# A nanobody against a PqqD family protein from Brevundimonas

The starting design is a nanobody that rests all three binding loops, CDR1 to CDR3, on the helices and strands of a PqqD family protein from Brevundimonas. All structures here are computed, and every statement about binding comes from a prediction, not a measurement.

Target sequence: MNVSETFVADPEVVASEVDGGAALLDLRSSQYYGLNPVGAFVWDQIQTPKTLDALASAVADAFDVGVSDCRADIARLLEDFASAGVVQRHA

Starting nanobody: EVQLQASGGGLVQPGGSLRLSCAASGISVGIRDMSWYRQAPGKQREVVATIYSNGRTDYQDSVEGRFTISRDMAKNTVYLQMNSLKPEDTAVYFCNAYLPFSGIVEYWGQGTQVTVSS

Here is the predicted structure of the unmutated complex.
């Protein structure tokens, strides 16, 4: 994952809030995915294109974690989104 | 490399207390939902307590009121305070980290033995 790469939610994926987290439905495949509170927050942020560093900074501020401490977890989350096909990524 | 190191187990009499620690590296305990599981001999692993990334907690009915899960973000560590221990709490205790996506347990720590006997 390079520094300038951006991630944005695929427009065919719809979300609803579920008790602090979120549920995603991919309208193309009818696949359903659960998100914890941080996952739901990241999903809200990527309704517009964001880099990993921008997302890590936003999460660090919102959840009171060090940005260096959370970057690896956010990178993995973005890779999981990409593997599930729920985001578009642009280099 | 991700590591979850559980410690703080031991031998204690019924009614006693122990505090378990789970030091994490390679992941953030503030980002991941974190749980304590336990496994008694001949039994399946069972979830004991969970702390979610937003700070909410859930407990197994048999431990609610006696056990408290907590975390220290600065130390990247999760705790389980166990009070009023009973012989049925005897087990190996494990800490776990969940994926923020799909809620699957991704990492299992090494366990720490808790023995409650008279």
């Amino acid at each position: 994952m390079n520094v300038s790469e951006t991630f944005v939610a695929d427009p065919e994926v719809v979300a609803s809030e579920v008790d602090g987290g979120a549920a995603l439905l991919d309208l193309r495949s009818s696949q359903y995915y659960g998100l914890n509170p941080v996952g739901a927050f990241v999903w809200d942020q990527i309704q517009t294109p964001k880099t990993l560093d921008a997302l890590a900074s936003a999460v660090a501020d919102a959840f009171d974690v060090g940005v260096s401490d959370c970057r690896a977890d956010i990178a993995r989350l973005l890779e999981d989104f990409a593997s599930a096909g729920v985001v578009q990524r642009h280099a | 490399e991700v590591q979850l190191q559980a410690s703080g187990g031991g031998l204690v009499q019924p009614g006693g207390s122990l505090r378990l620690s789970c030091a994490a590296s390679g992941i953030s305990v503030g980002i991941r939902d974190m749980s304590w599981y336990r496994q008694a001999p001949g039994k399946q692993r069972e979830v004991v307590a969970t702390i979610y990334s937003n700070g909410r907690t859930d407990y197994q009915d048999s431990v609610e009121g006696r056990f408290t899960i907590s975390r220290d973000m600065a130390k990247n560590t999760v705790y389980l305070q166990m009070n009023s221990l009973k012989p049925e709490d005897t087990a190996v205790y494990f800490c776990n980290a969940y994926l923020p996506f799909s809620g699957i347990v991704e990492y299992w720590g090494q366990g720490t033995q808790v023995t409650v006997s008279s």

Residues are numbered sequentially along each chain, without an antibody numbering scheme. CDR1 lies against the target's Asn36, Val38, Cys70 and Asp73, while CDR2 reaches its Asp19 and residues 36 to 38. CDR3 hydrogen-bonds to the target's backbone at Gly34 and Asn36, and sets Phe101 against target Tyr33, Leu35, Asp80, Phe81 and Ala84.

Every substitution is in the binder. Each variant is built on and compared with the reference, the best design so far.

## CDR1 and its neighboring loops

Problem: A variant changes valine 29 to isoleucine, isoleucine 31 to leucine, arginine 32 to serine and aspartate 58 to glutamate. Ile31 packs on target Val38, Cys70 and Asp73, Arg32 forms a salt bridge with that aspartate, and the other two make no steady contact. What happens?

Solution: Predicted binding is much weaker. Leu31 keeps the old contacts, but Ser32 only grazes target Asn36, and binder Glu106 loses its salt bridge to target Arg76. The lost charge pairs may contribute, though no substitution is isolated.

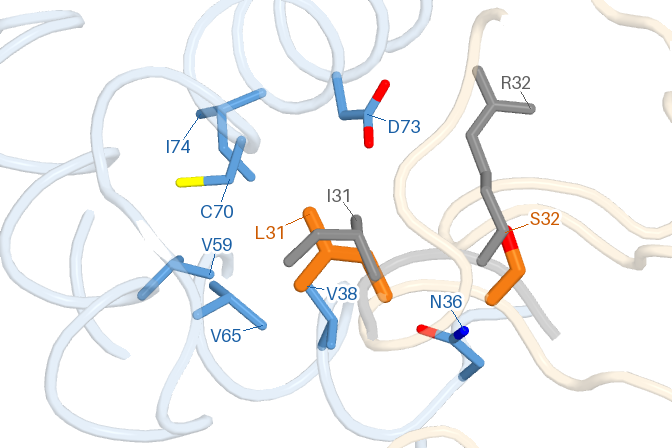
Isoleucine 31 to leucine and arginine 32 to serine near target Asn36, Val38 and Asp73, with old side chains gray, new ones orange and target residues blue. Here and below, any dashes link polar atoms that lie close in one sampled model; some don't hold up in repeat predictions, and the text doesn't count them.

Problem: Arg56 hydrogen-bonds to the backbone of target Asp19, and Ser102 pairs backbone to backbone with target Gly34. What follows from arginine 56 to serine with serine 102 to proline?

Solution: Predicted affinity decreases sharply, and no reliable pose emerges. Proline lacks the amide hydrogen that backbone pairing may need, and serine has less reach than arginine, so either could be responsible.

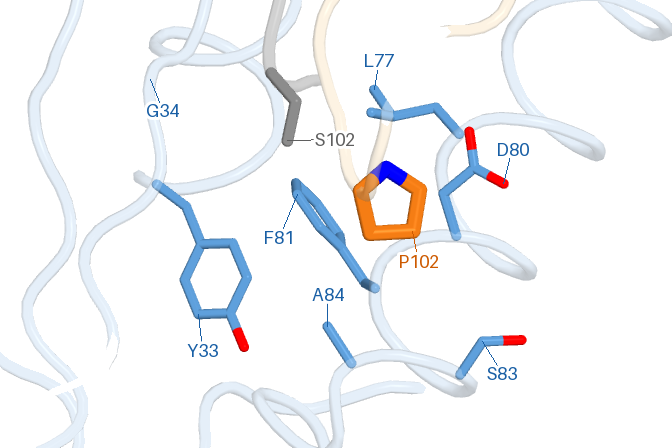
Serine 102 to proline, laid onto the earlier pose near target Tyr33 and Gly34.

Problem: Ile31 bonds through its backbone to target Asn36 and packs on target Val38, Cys70 and Asp73. How does isoleucine 31 to valine fare alone?

Solution: It is expected to help, and Val31 joins the reference. All those contacts remain, and binder Ser28 gains packing on target Asp69. The smaller branched side chain may let CDR1 settle more closely.

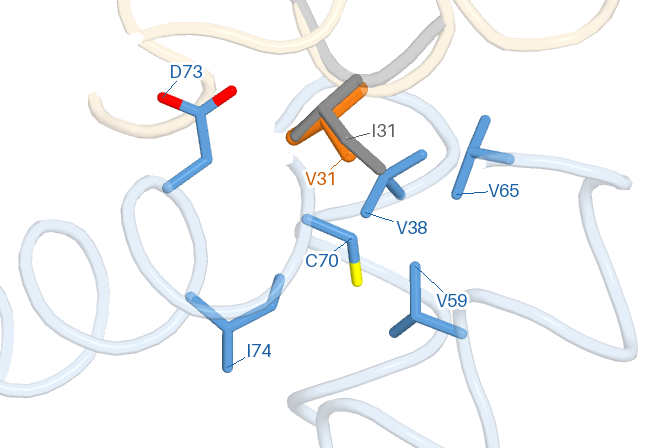
Isoleucine 31 to valine beside target Val38, Cys70 and Asp73.

## CDR3 and the contacts around it

Problem: Gly103 in CDR3 has no steady target contact. Does glycine 103 to alanine matter?

Solution: It is expected to reduce affinity greatly. Ala103 makes no steady contact either, and binder Ile27 loses its packing on target Asp73. The contacts do not explain so large an effect.

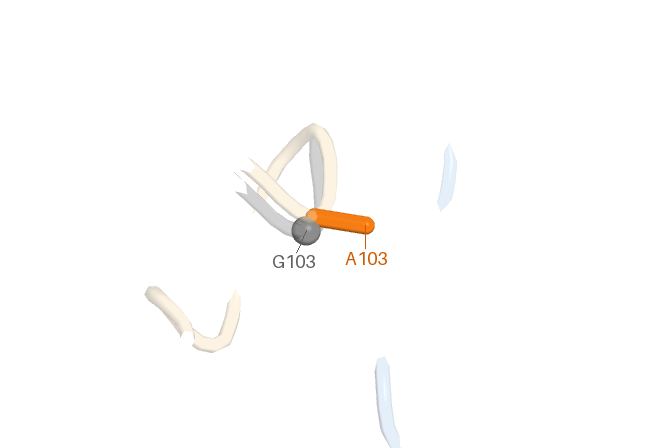
Glycine 103 to alanine, with no target residue close enough to draw.

Problem: Consider glycine 30 to serine, leucine 99 to arginine, proline 100 to alanine and tyrosine 107 to lysine. On the target, Gly30 brushes Val38 and Val65, Leu99 packs on Arg76, Pro100 pairs with the Asn36 backbone, and Tyr107 grazes Arg76. Which way does the prediction move?

Solution: Predicted affinity decreases. Arg99 gains a salt bridge to target Asp80, Ser30 packs on target Val65, and Ala100 keeps the backbone bond. However, binder Ile27, Ser28 and Met73 lose packing, which may outweigh the gains.

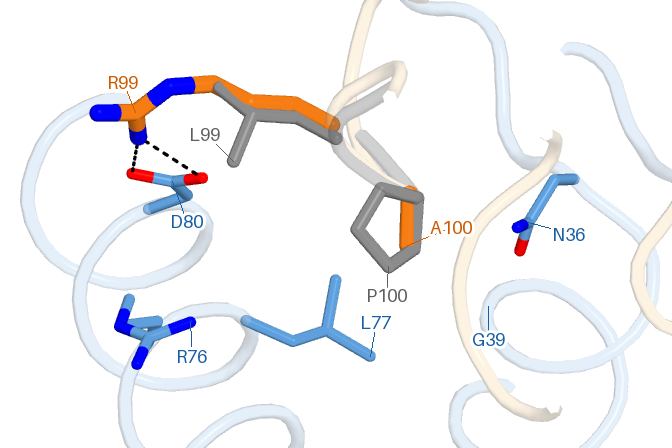
Proline 100 to alanine and leucine 99 to arginine near target Asn36, Arg76 and Asp80.

Problem: The next substitutions are serine 28 to aspartate, serine 53 to isoleucine, proline 100 to isoleucine and glutamate 106 to aspartate. The old residues contact, respectively, the target's Asp69, Cys70 and Asp73; its Val38; its Asn36 backbone; and its Arg76. What is expected?

Solution: The set is expected to hurt badly, and the model finds no dependable pose. Asp28 would face two target aspartates and Ile53 has no hydroxyl for hydrogen bonding, but these possible causes cannot be separated.

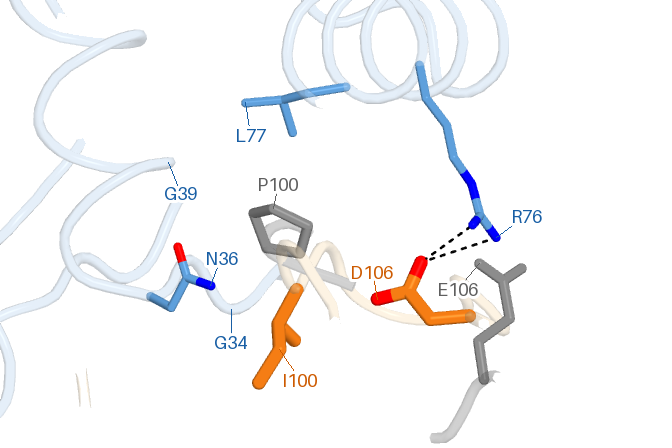
Proline 100 to isoleucine and glutamate 106 to aspartate near target Asn36 and Arg76.

Problem: Ser53 in CDR2 packs on target Val38 and hydrogen-bonds to its backbone. What does serine 53 to aspartate do alone?

Solution: Predicted binding is far weaker, with no trustworthy placement. This spot probably suits a small neutral hydroxyl better than a larger charged group, which is costly to shield from water.

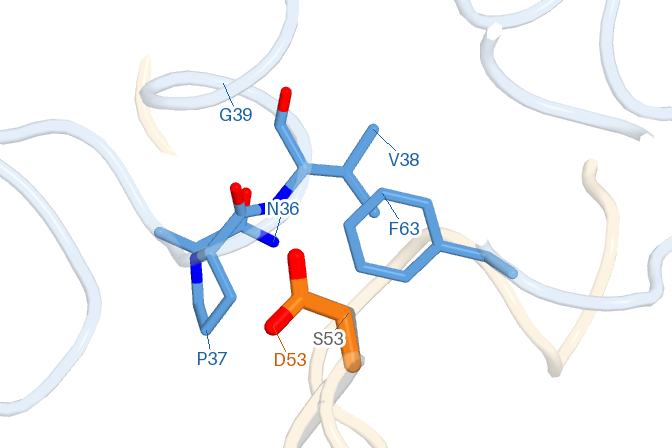
Serine 53 to aspartate, laid onto the earlier pose beside target Asn36, Pro37 and Val38.

Problem: A variant combines serine 28 to histidine, arginine 32 to tyrosine, leucine 99 to asparagine and glycine 103 to alanine. Ser28 packs on target Asp69 and Cys70, Arg32 pairs with target Asp73 but lies near the like-charged Arg76, Leu99 packs on that arginine, and Gly103 has no steady contact. How does it compare?

Solution: The combination is expected to enhance affinity, and all four enter the reference. His28 packs on target Val65 and Asp69, Tyr32 packs on target Asp73, and Asn99 grazes target Asp80. Binder Gly26 gains a backbone hydrogen bond to target Arg76, while Glu106 loses its salt bridge. Ring packing and relief of charge repulsion may help, but no substitution can take the credit. Ala103, unfavorable alone, is tolerated in this company.

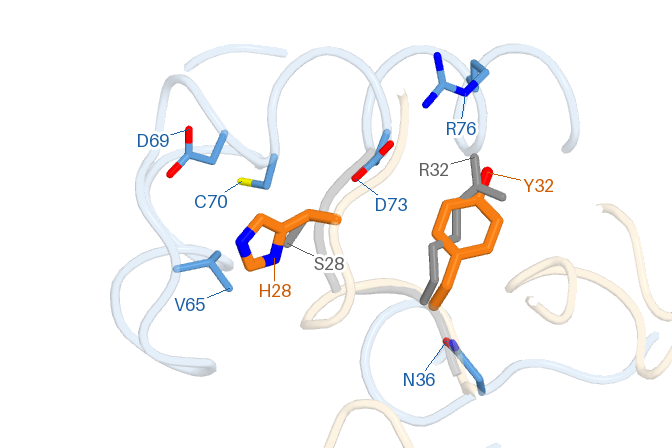
Serine 28 to histidine and arginine 32 to tyrosine near target Val65, Asp69, Asp73 and Arg76.

Problem: Gly26 bonds through its backbone to target Arg76, and Ser53 contacts target Val38. What about glycine 26 to leucine with serine 53 to glycine?

Solution: Predicted affinity falls steeply. Neither new residue holds a steady contact, so the loss of anchors in two loops is a likely cause.

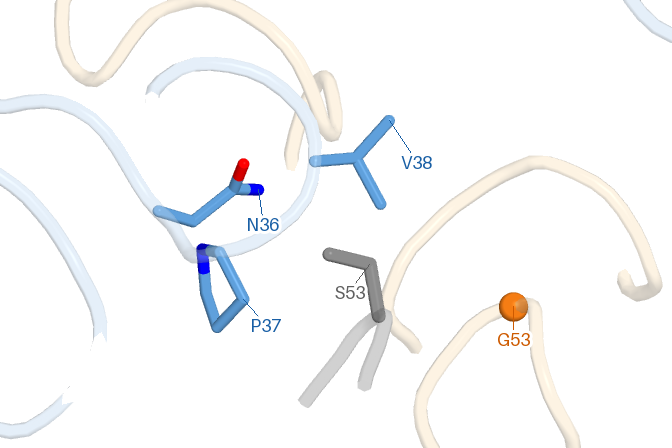
Serine 53 to glycine beside target Asn36, Pro37 and Val38.

## The later part of CDR3

Problem: Val105 makes no steady target contact. What is the effect of valine 105 to leucine?

Solution: It is expected to hurt considerably. Leu105 brushes target Asp80 and binder Phe101 adds packing on target Leu77, so the contacts offer no explanation.

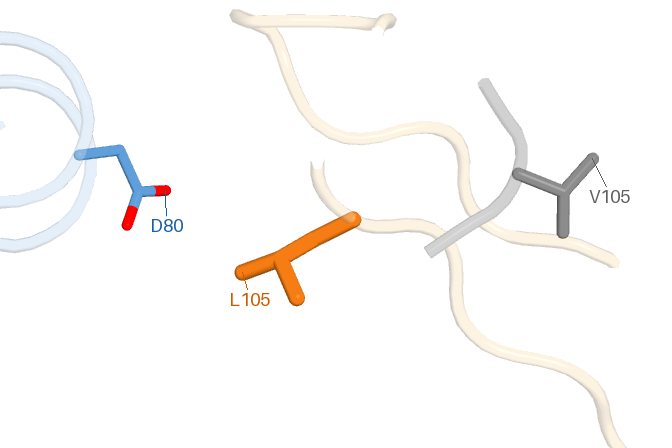
Valine 105 to leucine near target Asp80, with the old binder laid onto the new pose.

Problem: Ile104 also lacks a steady contact. What if isoleucine 104 to glycine accompanies valine 105 to leucine?

Solution: Predicted binding is stronger, and both are carried forward. Gly104 only grazes target Asp80, but binder Pro100 and Phe101 now pack on target Leu77, and Ser53 hydrogen-bonds to target Asn36. Val31 and Tyr32 in the binder lose some packing. Since Leu105 alone is unfavorable, Gly104 makes the difference here, perhaps by giving the loop room or flexibility.

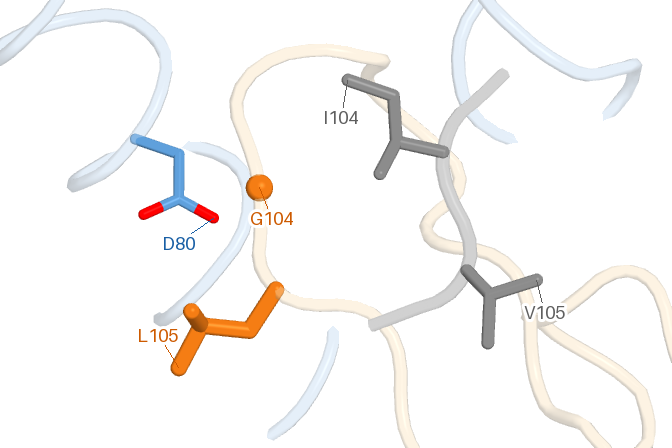
Isoleucine 104 to glycine and valine 105 to leucine near target Asp80, with the old binder laid onto the new pose.

## Around binder position 101

Problem: Phe101 packs on target Tyr33, Leu35, Leu77, Asp80, Phe81 and Ala84, while Val31 contacts target Asn36 and Asp73. How do valine 31 to aspartate and phenylalanine 101 to tyrosine fare?

Solution: They are expected to reduce affinity sharply, leaving no convincing pose. Asp31 could be repelled by target Asp73, and the tyrosine hydroxyl could fit poorly in a largely nonpolar patch.

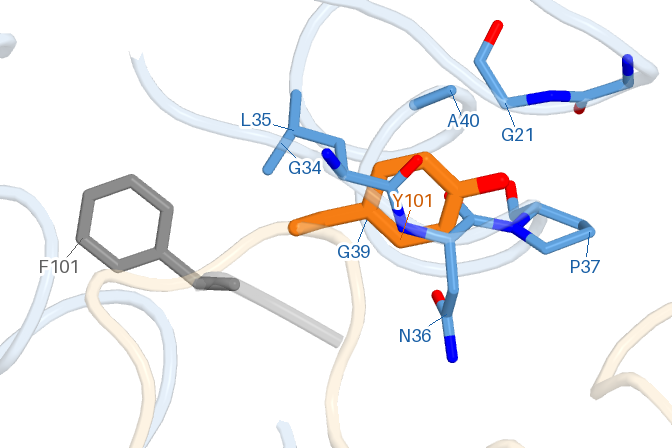
Phenylalanine 101 to tyrosine, laid onto the earlier pose near target Gly34, Leu35 and Asn36.

Problem: Take isoleucine 27 to glycine, asparagine 54 to threonine, phenylalanine 101 to isoleucine and serine 102 to aspartate. Ile27 brushes target Asp73 and Arg76, Asn54 packs on target Pro37, Phe101 covers its patch, and Ser102 bonds to target Gly34. What results?

Solution: Predicted binding is much weaker, and the placement is unreliable. Disturbing two adjacent CDR3 anchors is a plausible cause, though the other substitutions may contribute.

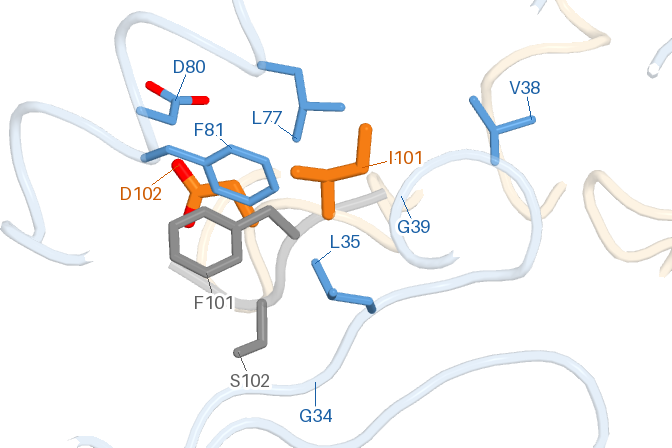
Phenylalanine 101 to isoleucine and serine 102 to aspartate, laid onto the earlier pose near target Gly34, Leu35 and Phe81.

Problem: Ser53 hydrogen-bonds to target Asn36 and Val38, and Phe101 lies on the patch around target Leu35. What about serine 53 to threonine with phenylalanine 101 to isoleucine?

Solution: Predicted affinity decreases greatly, again without a credible pose. Threonine keeps the hydroxyl but adds a methyl that may crowd the site, and isoleucine probably cannot cover what the flat ring does.

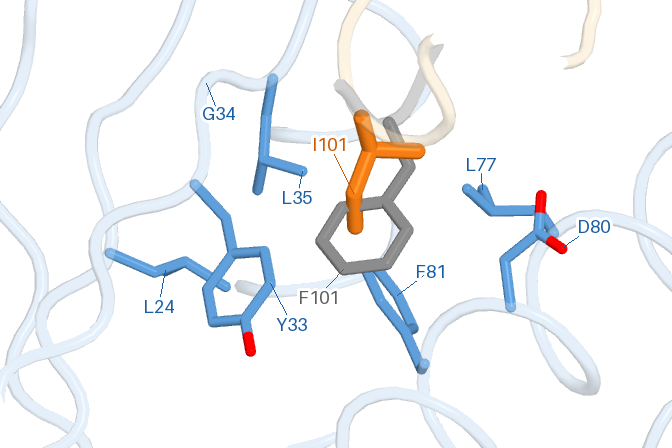
Phenylalanine 101 to isoleucine among target Tyr33, Leu35, Leu77 and Phe81.

## The rim along the target's helices

Problem: Gly30 in CDR1 lightly touches target Val38. What does glycine 30 to proline do?

Solution: It is expected to hurt. Pro30 packs on target Val65 and binder His28 and Tyr32 gain hydrogen bonds, but Ser53 loses its bond to target Asn36. As with Ser30 earlier, a side chain here may shift the loop unfavorably.

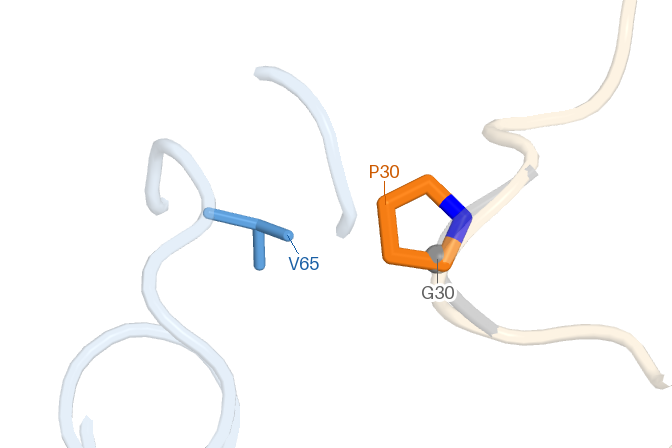
Glycine 30 to proline beside target Val65.

Problem: His28 packs on target Val65 and Asp69, and Tyr98 grazes target Asn36. How do histidine 28 to arginine and tyrosine 98 to serine compare?

Solution: Predicted binding is far weaker. Arg28 packs on target Asp69, Cys70 and Asp73 without a salt bridge and leaves Val65, while Ser98 still grazes target Asn36. Tyr98 may support the loop's shape, but the contacts do not settle the cause.

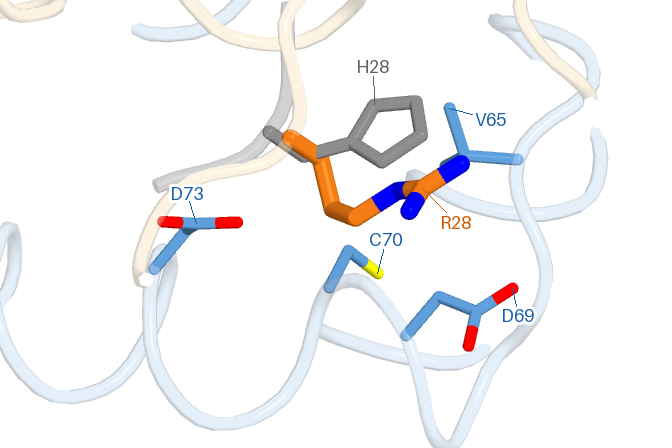
Histidine 28 to arginine near target Val65, Asp69, Cys70 and Asp73.

Problem: Tyr107 makes only glancing contact with target Arg76. What comes of tyrosine 107 to tryptophan?

Solution: Predicted affinity is about the same, and the reference stays. Trp107 is just as peripheral, which probably explains the small effect, although binder Tyr32 gains contacts with target Asp73 and Arg76.

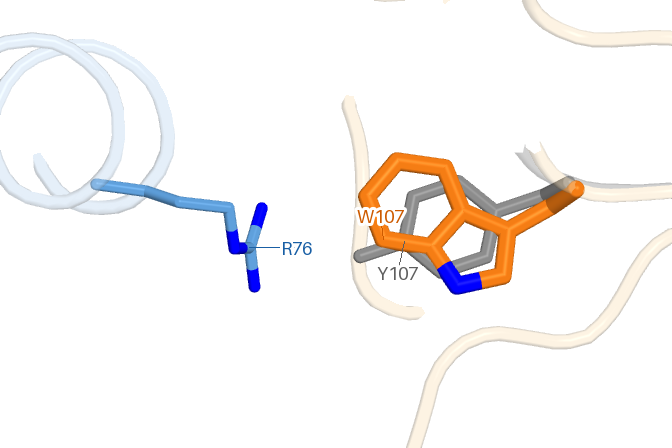
Tyrosine 107 to tryptophan beside target Arg76.

## The whole interface

The best design carries His28, Val31, Tyr32, Asn99, Ala103, Gly104 and Leu105. Its interface is modelled with confidence, and its predicted binding is far stronger than that of the start.

Final nanobody: EVQLQASGGGLVQPGGSLRLSCAASGIHVGVYDMSWYRQAPGKQREVVATIYSNGRTDYQDSVEGRFTISRDMAKNTVYLQMNSLKPEDTAVYFCNAYNPFSAGLEYWGQGTQVTVSS

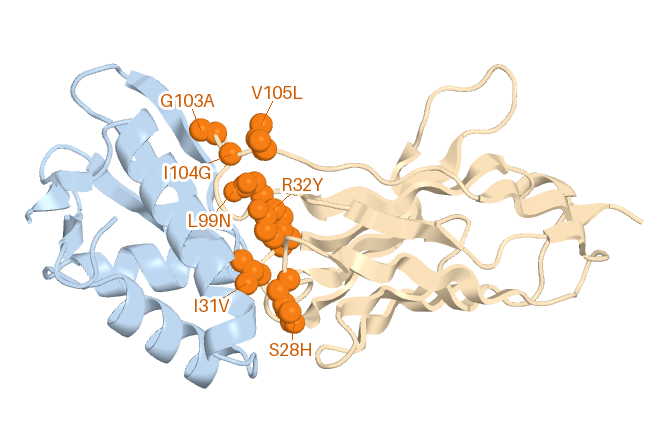
The final complex, with the target pale blue, the binder pale orange and side chains that differ from the start as orange spheres.

The predictions favor a binder that hydrogen-bonds along target Gly34 to Val38, using the backbones of Val31, Pro100 and Ser102, together with Asp33 and a small neutral serine at 53. They favor phenylalanine at 101 on the patch around target Leu35, Leu77 and Phe81. Every variant replacing Ser53 or Phe101 fares far worse, though only Asp53 is tested alone.

In CDR1, they favor a compact nonpolar valine at 31, glycine at 30 and, as part of a combination, histidine at 28 against target Val65 and Asp69. They argue against acidic side chains facing target Asp69 and Asp73, and against disturbing Ser102, although these changes appear only in groups. Extra salt bridges are no guarantee of a gain. Finally, positions 103 to 105 matter despite little direct contact, and are best judged with the rest of the loop: Leu105 is favored only alongside Gly104.